The target was a DUF433 domain-containing protein from the Microgenomates group: MTALIQQNPKILGGQPIMKGTRIPVSRVLALIAMNYTAEEIRKELPDIKGFTNQDFVSILSHFGTQIAQ

The starting binder was an antibody Fv: VH: EVQLVESGGGLVQPGGSLRLSCAASGFTVSDSQIHWVRQAPGKGLEWVAYINPKKGFISYADSVKGRFTISADTSKNTAYLQMNSLRAEDTAVYYCARTVFGSGMSIAYWGQGTLVTVSS VL: DIQMTQSPSSLSASVGDRVTITCRASQSIDYAVAWYQQKPGKAPKLLIYSADRLQSGVPSRFSGSRSGTDFTLTISSLQPEDFATYYCQQSNFLRPSLTFGQGTKVEIK

Co-folded model of the target and the binder:
């Protein structure tokens, strides 16, 4: 589990969220799949303004590794 | 100033067609998320369709899928709703609308609406 | 499919009253819920987005909250211009439909 993601049973029933926010990772992944740039994602989801382009790459790589196993 | 102006509403018989227009100013339609939302007389709001022209995504409510087509013309800064095979239950005021950044699909900018009446 | 069930369908209130309107989602959803005000013959006006965030230009007497599947719009002290119909909306584009609640009419009395 990357340090960029957390789960809390009291937030969205324990769905993976962007660390320090209430934003589900699935929402970020969907925006990436819709060809949003990191800048566009930060504008659409201001609560994740501290997440860098490399952080988004790390999140994608994490889930890609999970699928490939 | 952001404005959306709907036009093309009117009276049509069941099975007929109408094309609604949403002329935009103060923003670029091709860079925006545009919705159509309708309201039958005396009833609540019903989302109809959505387009994101830049990203190429379109979605429809089940009640209109296969009959309505949403589109955008970037050269005219205008969105359209082509309505075919109209039914009495399609009678409503149709609003075009635009989301605000940072709000998901929340709709901050609304046109004045155009009335579509489907009656024999 | 997510249904947004609004209650009450109507209420009567006096100027100065605290008014609470509830919208229940049929399934667990995220914070992407919006609240709108609509007056007769007018387009809806966005009040609250993301469950509890006040839209620019909206008076601070309006507030929103989330508790599980229940979303609440509160008007802390009702004003004459607040007599209108209010709608909630599930506004997360990742869901198959962007569903509105049935509406709550707030009337004078």
């Amino acid at each position: 589990m990357t340090a960029l993601i957390q789960q809390n049973p009291k937030i969205l029933g324990g769905q993976p969220i962007m660390k320090g926010t209430r934003i589900p990772v699935s929402r970020v992944l969907a925006l990436i799949a819709m060809n949003y740039t990191a800048e566009e994602i930060r504008k659409e989801l201001p609560d994740i303004k501290g997440f860098t382009n490399q952080d988004f790459v790390s999140i994608l790589s994490h889930f890609g590794t999970q699928i490939a196993q | 100033e952001v404005q959306l102006v709907e036009s093309g509403g009117g009276l049509v018989q069941p099975g007929g067609s109408l094309r609604l227009s949403c002329a935009a100013s103060g923003f670029t339609v091709s860079d925006s998320q545009i919705h159509w939302v309708r309201q039958a007389p005396g009833k609540g709001l019903e989302w109809v369709a959505y387009i994101n022209p830049k990203k190429g995504f379109i979605s429809y409510a089940d009640s209109v899928k296969g009959r309505f087509t949403i589109s955008a013309d970037t050269s005219k800064n205008t969105a359209y709703l082509q309505m075919n095979s109209l039914r009495a239950e399609d009678t409503a005021v149709y609003y075009c609308a635009r989301t605000v950044f940072g709000s998901g699909m929340s709709i901050a900018y609304w046109g004045q609406g155009t009335l579509v009446t489907v009656s024999s | 499919d997510i249904q947004m069930t609004q209650s009450p369908s109507s209420l009567s209130a006096s100027v100065g009253d605290r008014v609470t309107i509830t919208c229940r989602a049929s399934q667990s959803i995220d914070y992407a819920v919006a609240w709108y005000q609509q007056k007769p013959g007018k387009a809806p006006k966005l009040l609250i987005y993301s469950a509890d965030r006040l839209q620019s230009g909206v008076p601070s007497r309006f507030s929103g909250s989330r508790s599980g599947t229940d979303f609440t719009l509160t008007i802390s002290s009702l004003q004459p211009e607040d007599f209108a119909t209010y709608y909630c909306q599930q506004s997360n584009f990742l869901r198959p439909s962007l569903t509105f609640g049935q509406g709550t009419k707030v009337e004078i009395k």

The site combined a hydrophobic patch at target Leu31, Met34 and Tyr36 with basic residues (Arg22, Arg27, Lys43) and acidic ones (Glu40, Glu44, Asp47). The binder's heavy chain (HC) and light chain (LC) are each numbered sequentially, and the starting Fv served as the first working design. All structures and binding effects here were computed and would need confirmation by experiment.

The first mutant changed HC methionine 105 to arginine and LC aspartate 52 to serine. Met105, in CDR-H3, had no steady contact, while Asp52, in CDR-L2, formed a salt bridge with target Arg22. Against the working design, the predicted outcome was a wash, and neither replacement was kept. In a different pose, Arg105 packed against target Asn35 and Ser52 made no lasting contact, so a gain may have offset a loss.

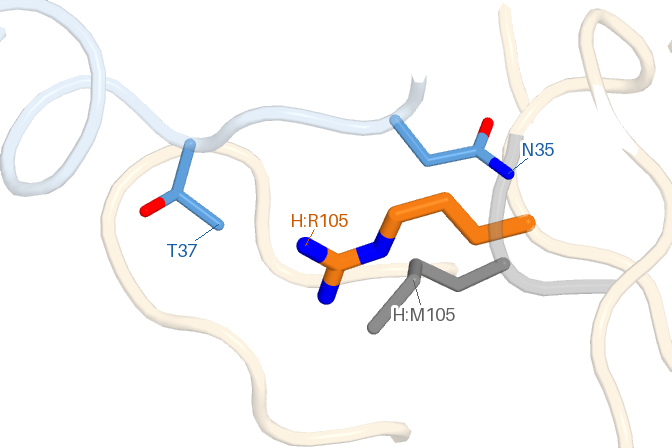
HC methionine 105 to arginine near target Asn35 and Thr37, with the old binder laid onto the new pose (old side chain gray, new orange, target residues blue). Here and below, any dashes link polar atoms that lie close in one sampled model; the text follows the consensus of the predictions, so the two can differ.

Next came LC arginine 53 to lysine. This CDR-L2 arginine paired with target Asp47 and lay near the like charge of target Arg22. The change was computed to be neutral and was not adopted. Lysine reproduced both interactions, suggesting that charge mattered more than side-chain shape.

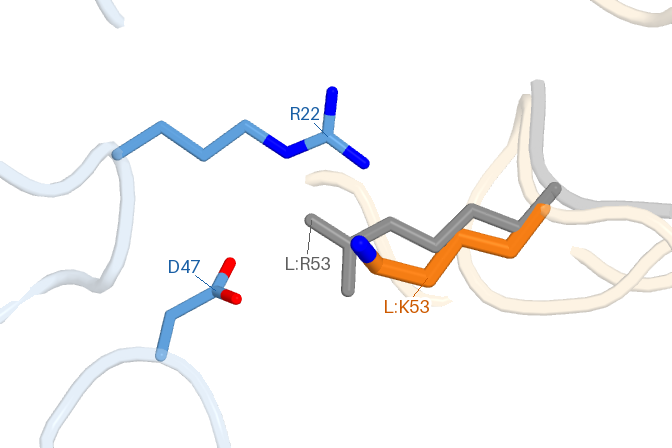
LC arginine 53 to lysine, with target Arg22 and Asp47.

LC aspartate 52 to leucine was combined with LC arginine 53 to glycine, replacing the partners of target Arg22 and Asp47. The predicted effect was a reduction in binding, and the mutant was dropped. No reliable pose emerged. Removing both salt bridges at once probably left CDR-L2 with little hold.

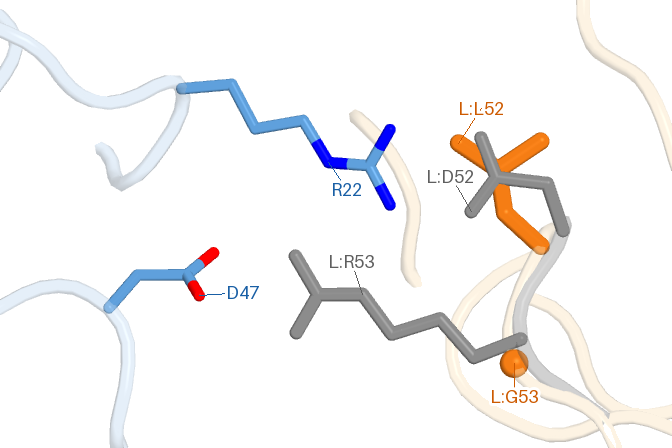
LC aspartate 52 to leucine and arginine 53 to glycine, laid onto the earlier pose by target Arg22 and Asp47.

Another mutant carried LC tyrosine 31 to glutamate and LC proline 96 to methionine. Tyr31, in CDR-L1, rested against target Leu12 and Arg22; Pro96, in CDR-L3, had no steady partner. The pair was predicted to favor binding and gave the new working design. As the pose shifted, Glu31 kept the Leu12 contact and formed a salt bridge with Arg22, while Met96 reached target Met34. Both charge pairing and added hydrophobic contact could have contributed.

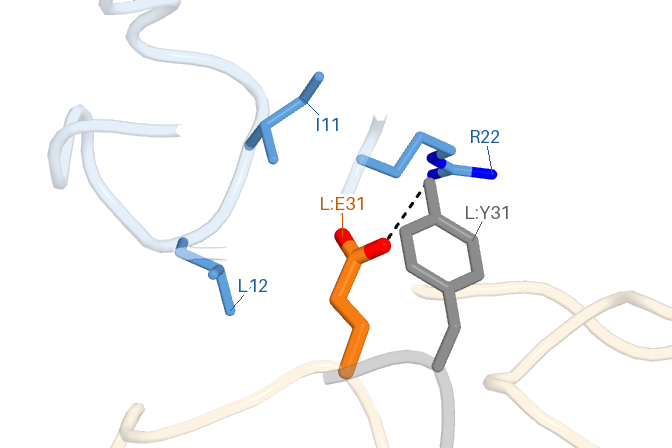
LC tyrosine 31 to glutamate, with target Ile11, Leu12 and Arg22.

The reversion of LC methionine 96 to proline tested the side chain lying against target Met34. This sequence was predicted to bind far more loosely, with no dependable pose, so Met96 stayed. With Glu31 present, the methionine evidently mattered, probably because it could reach a nonpolar surface that proline could not.

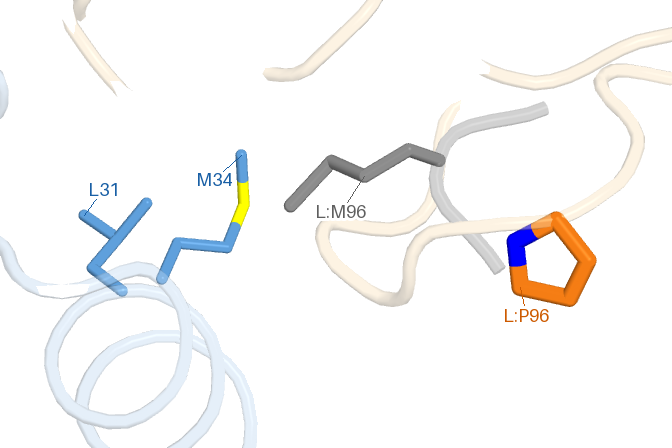
LC methionine 96 to proline, laid onto the earlier pose by target Leu31 and Met34.

HC lysine 55 to leucine was paired with HC phenylalanine 101 to valine. Lys55, in CDR-H2, packed against target Asn35 and Tyr36, hydrogen-bonded to the Asn35 backbone and formed a salt bridge with target Glu40. Phe101, in CDR-H3, contacted target Leu31, Tyr36 and Glu44, and its backbone bonded to target Arg27. The mutant was modelled as a severely compromised binder and discarded. Its pose was uncertain, and either the missing charge or the missing ring could have been responsible.

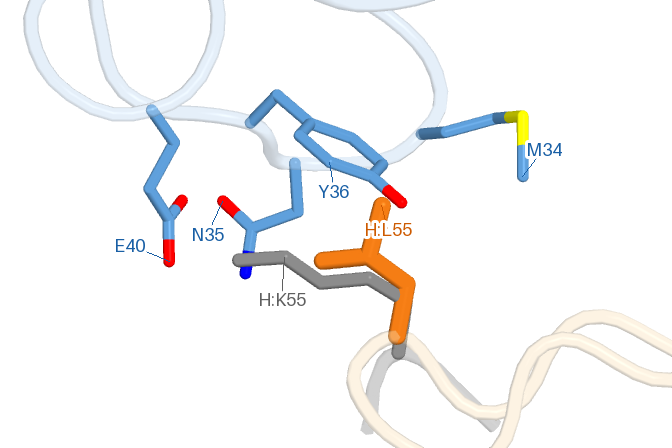
HC lysine 55 to leucine, laid onto the earlier pose by target Met34, Asn35, Tyr36 and Glu40.

HC lysine 55 to phenylalanine was then tried with LC serine 28 to tryptophan. The lysine held target Asn35, Tyr36 and Glu40, whereas Ser28, in CDR-L1, only grazed target Leu12, Gly13 and Gln15. The computed outcome was a large loss, and the pair was rejected. No convincing pose was found. Phenylalanine could not supply lysine's polar bonds, though crowding by tryptophan may also have contributed.

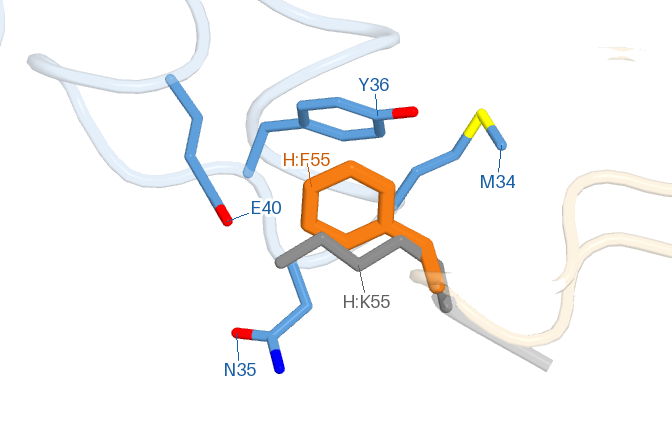
HC lysine 55 to phenylalanine, laid onto the earlier pose by target Asn35, Tyr36 and Glu40.

LC aspartate 30 to glycine altered a CDR-L1 residue that packed against target Pro24 and paired with target Arg27. It was predicted to be a major setback, without a settled pose, and Asp30 was retained. Glycine offers neither charge nor packing surface, and may also have loosened the loop.

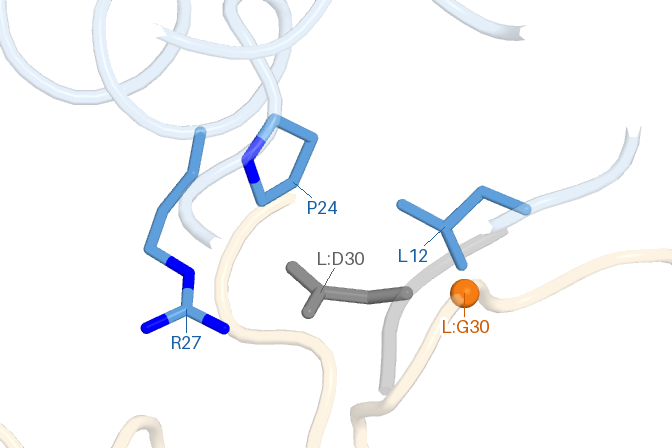
LC aspartate 30 to glycine, laid onto the earlier pose by target Leu12, Pro24 and Arg27.

HC asparagine 52 to tryptophan replaced a CDR-H2 residue that touched target Met34 and hydrogen-bonded to target Tyr36. The modelled effect was a sharp reduction in binding, so the asparagine remained. The complex could not be placed with confidence; a large ring may not have fitted the space.

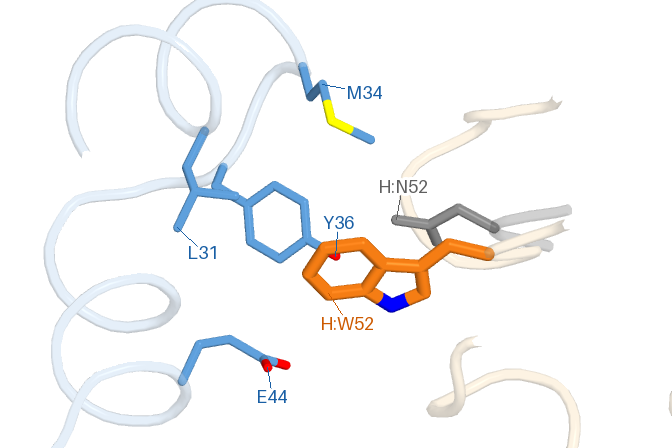
HC asparagine 52 to tryptophan, laid onto the earlier pose by target Leu31, Met34, Tyr36 and Glu44.

HC phenylalanine 101 to histidine exchanged the ring lying against target Leu31, Tyr36 and Glu44. It was predicted to disfavor binding and was set aside. His101 packed against target Lys43 and Glu44 and hydrogen-bonded to the latter, but left Leu31 and Tyr36. The new bond apparently did not compensate for a smaller, more polar ring.

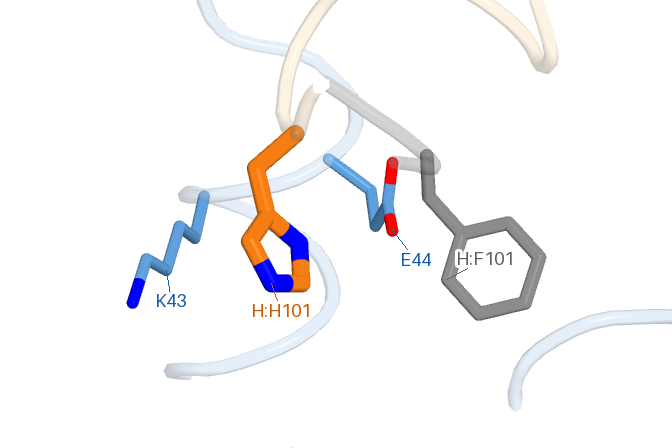
HC phenylalanine 101 to histidine near target Lys43 and Glu44, with the old binder laid onto the new pose.

HC lysine 55 to tryptophan changed only the partner of target Asn35, Tyr36 and Glu40. The sequence was expected to bind much more loosely, gave no trustworthy pose and was abandoned. Together with the leucine and phenylalanine mutants, it suggested that hydrophobic bulk could not substitute for lysine's charged tip.

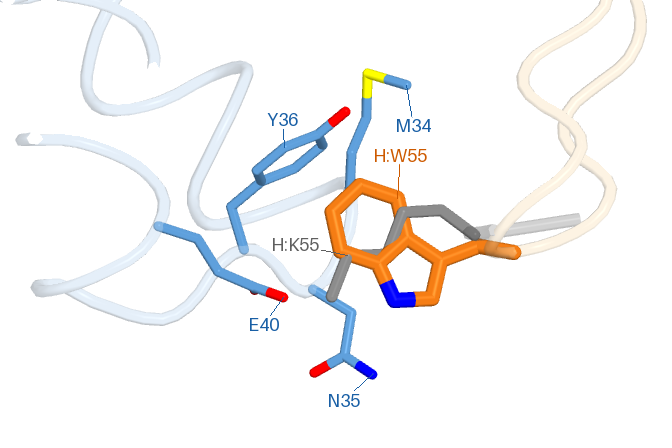
HC lysine 55 to tryptophan, laid onto the earlier pose by target Asn35, Tyr36 and Glu40.

HC asparagine 52 to phenylalanine accompanied HC lysine 54 to arginine. Asn52 contacted target Met34 and Tyr36, and Lys54, also in CDR-H2, paired with target Glu40. This mutant was modelled as a poorer binder, of uncertain pose, and was not kept. Since arginine preserved the charge, another large ring at position 52 was the likelier cause, although it was not isolated.

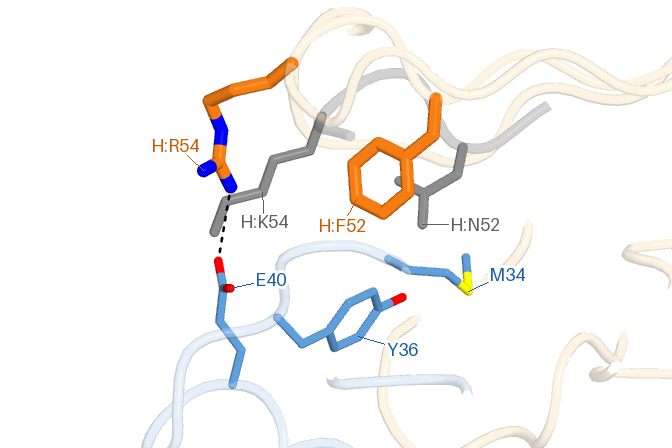
HC asparagine 52 to phenylalanine and lysine 54 to arginine, with target Met34, Tyr36 and Glu40.

HC phenylalanine 57 to isoleucine changed a CDR-H2 residue resting on target Met34. The predicted outcome was a gain, and the mutant became the working design. Ile57 still touched Met34, but the pose shifted: the HC Gly102 backbone bonded to target Glu44, while HC Phe101 left target Leu31 and Tyr36. The smaller side chain may have allowed better seating, though the contacts alone did not establish this.

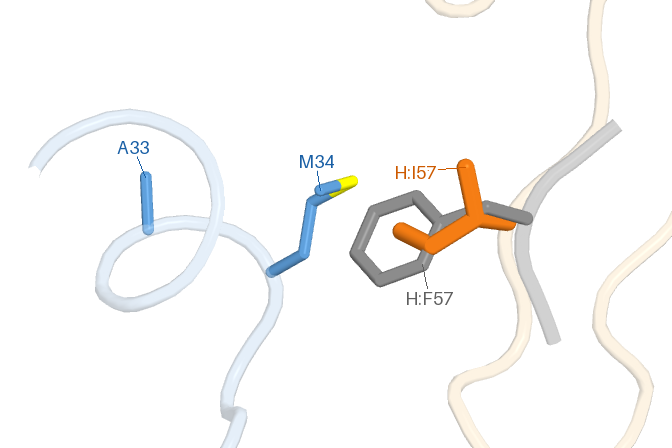
HC phenylalanine 57 to isoleucine, with target Ala33 and Met34.

HC phenylalanine 101 to tyrosine was combined with LC arginine 53 to histidine. Phe101 now packed only against target Glu44, and Arg53 still paired with target Asp47. The prediction was a severe setback, and the pair was discarded. Tyr101 added contact with target Tyr36, but His53 had no steady partner. Histidine is mostly uncharged at neutral pH, so the lost salt bridge was a plausible cause.

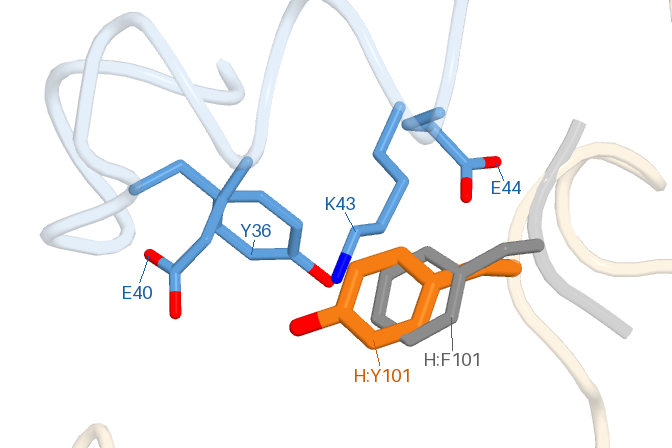
HC phenylalanine 101 to tyrosine, with target Tyr36, Glu40, Lys43 and Glu44.

HC phenylalanine 101 to tyrosine was also tried with HC alanine 108 to proline. The phenylalanine lay against target Glu44, while Ala108, in CDR-H3, had no lasting contact. The computed effect was an improvement, and both replacements entered the working design. Tyr101 spread across target Tyr36, Glu40, Lys43 and Glu44, although HC Asn52 lost its bond to Tyr36. Pro108 made no steady contact but may have stiffened the loop. Neither replacement could be credited alone.

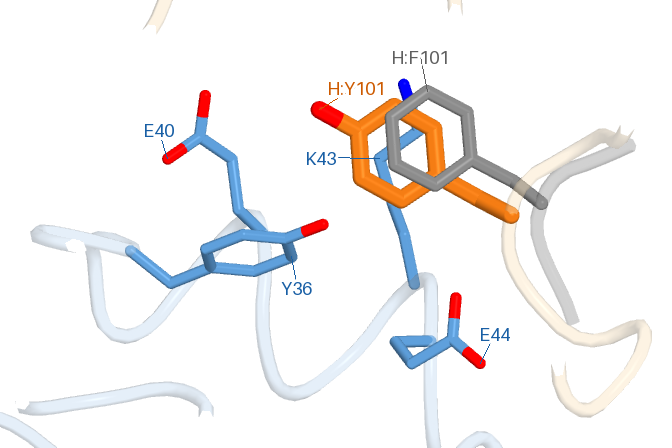
HC phenylalanine 101 to tyrosine in the Pro108 mutant, with target Tyr36, Glu40, Lys43 and Glu44.

The best design overall carried HC Ile57, Tyr101 and Pro108 with LC Glu31 and Met96, and was predicted to bind far better than the starting Fv: VH: EVQLVESGGGLVQPGGSLRLSCAASGFTVSDSQIHWVRQAPGKGLEWVAYINPKKGIISYADSVKGRFTISADTSKNTAYLQMNSLRAEDTAVYYCARTVYGSGMSIPYWGQGTLVTVSS VL: DIQMTQSPSSLSASVGDRVTITCRASQSIDEAVAWYQQKPGKAPKLLIYSADRLQSGVPSRFSGSRSGTDFTLTISSLQPEDFATYYCQQSNFLRMSLTFGQGTKVEIK

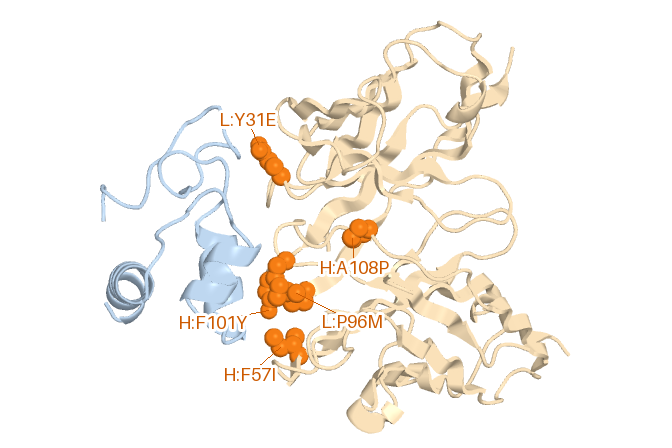
The final complex, with the target pale blue, the binder pale orange and side chains that differ from the start as orange spheres.

The predictions favored charged partners around a hydrophobic patch. Target Arg27 and Arg22 suited acidic residues at LC 30 and 31, target Asp47 an arginine or lysine at LC 53, and target Glu40 and Asn35 a lysine at HC 55. Target Met34 was best served by methionine at LC 96 and isoleucine at HC 57. HC 101 suited a large aromatic side chain, with tyrosine favored alongside Pro108, while the backbones of HC Gly102 and Gly104 bonded to target Glu44. The models argued against large rings at HC 52, hydrophobic residues at HC 55, histidine at HC 101, proline at LC 96, and removal of the charge at LC 30 or 53.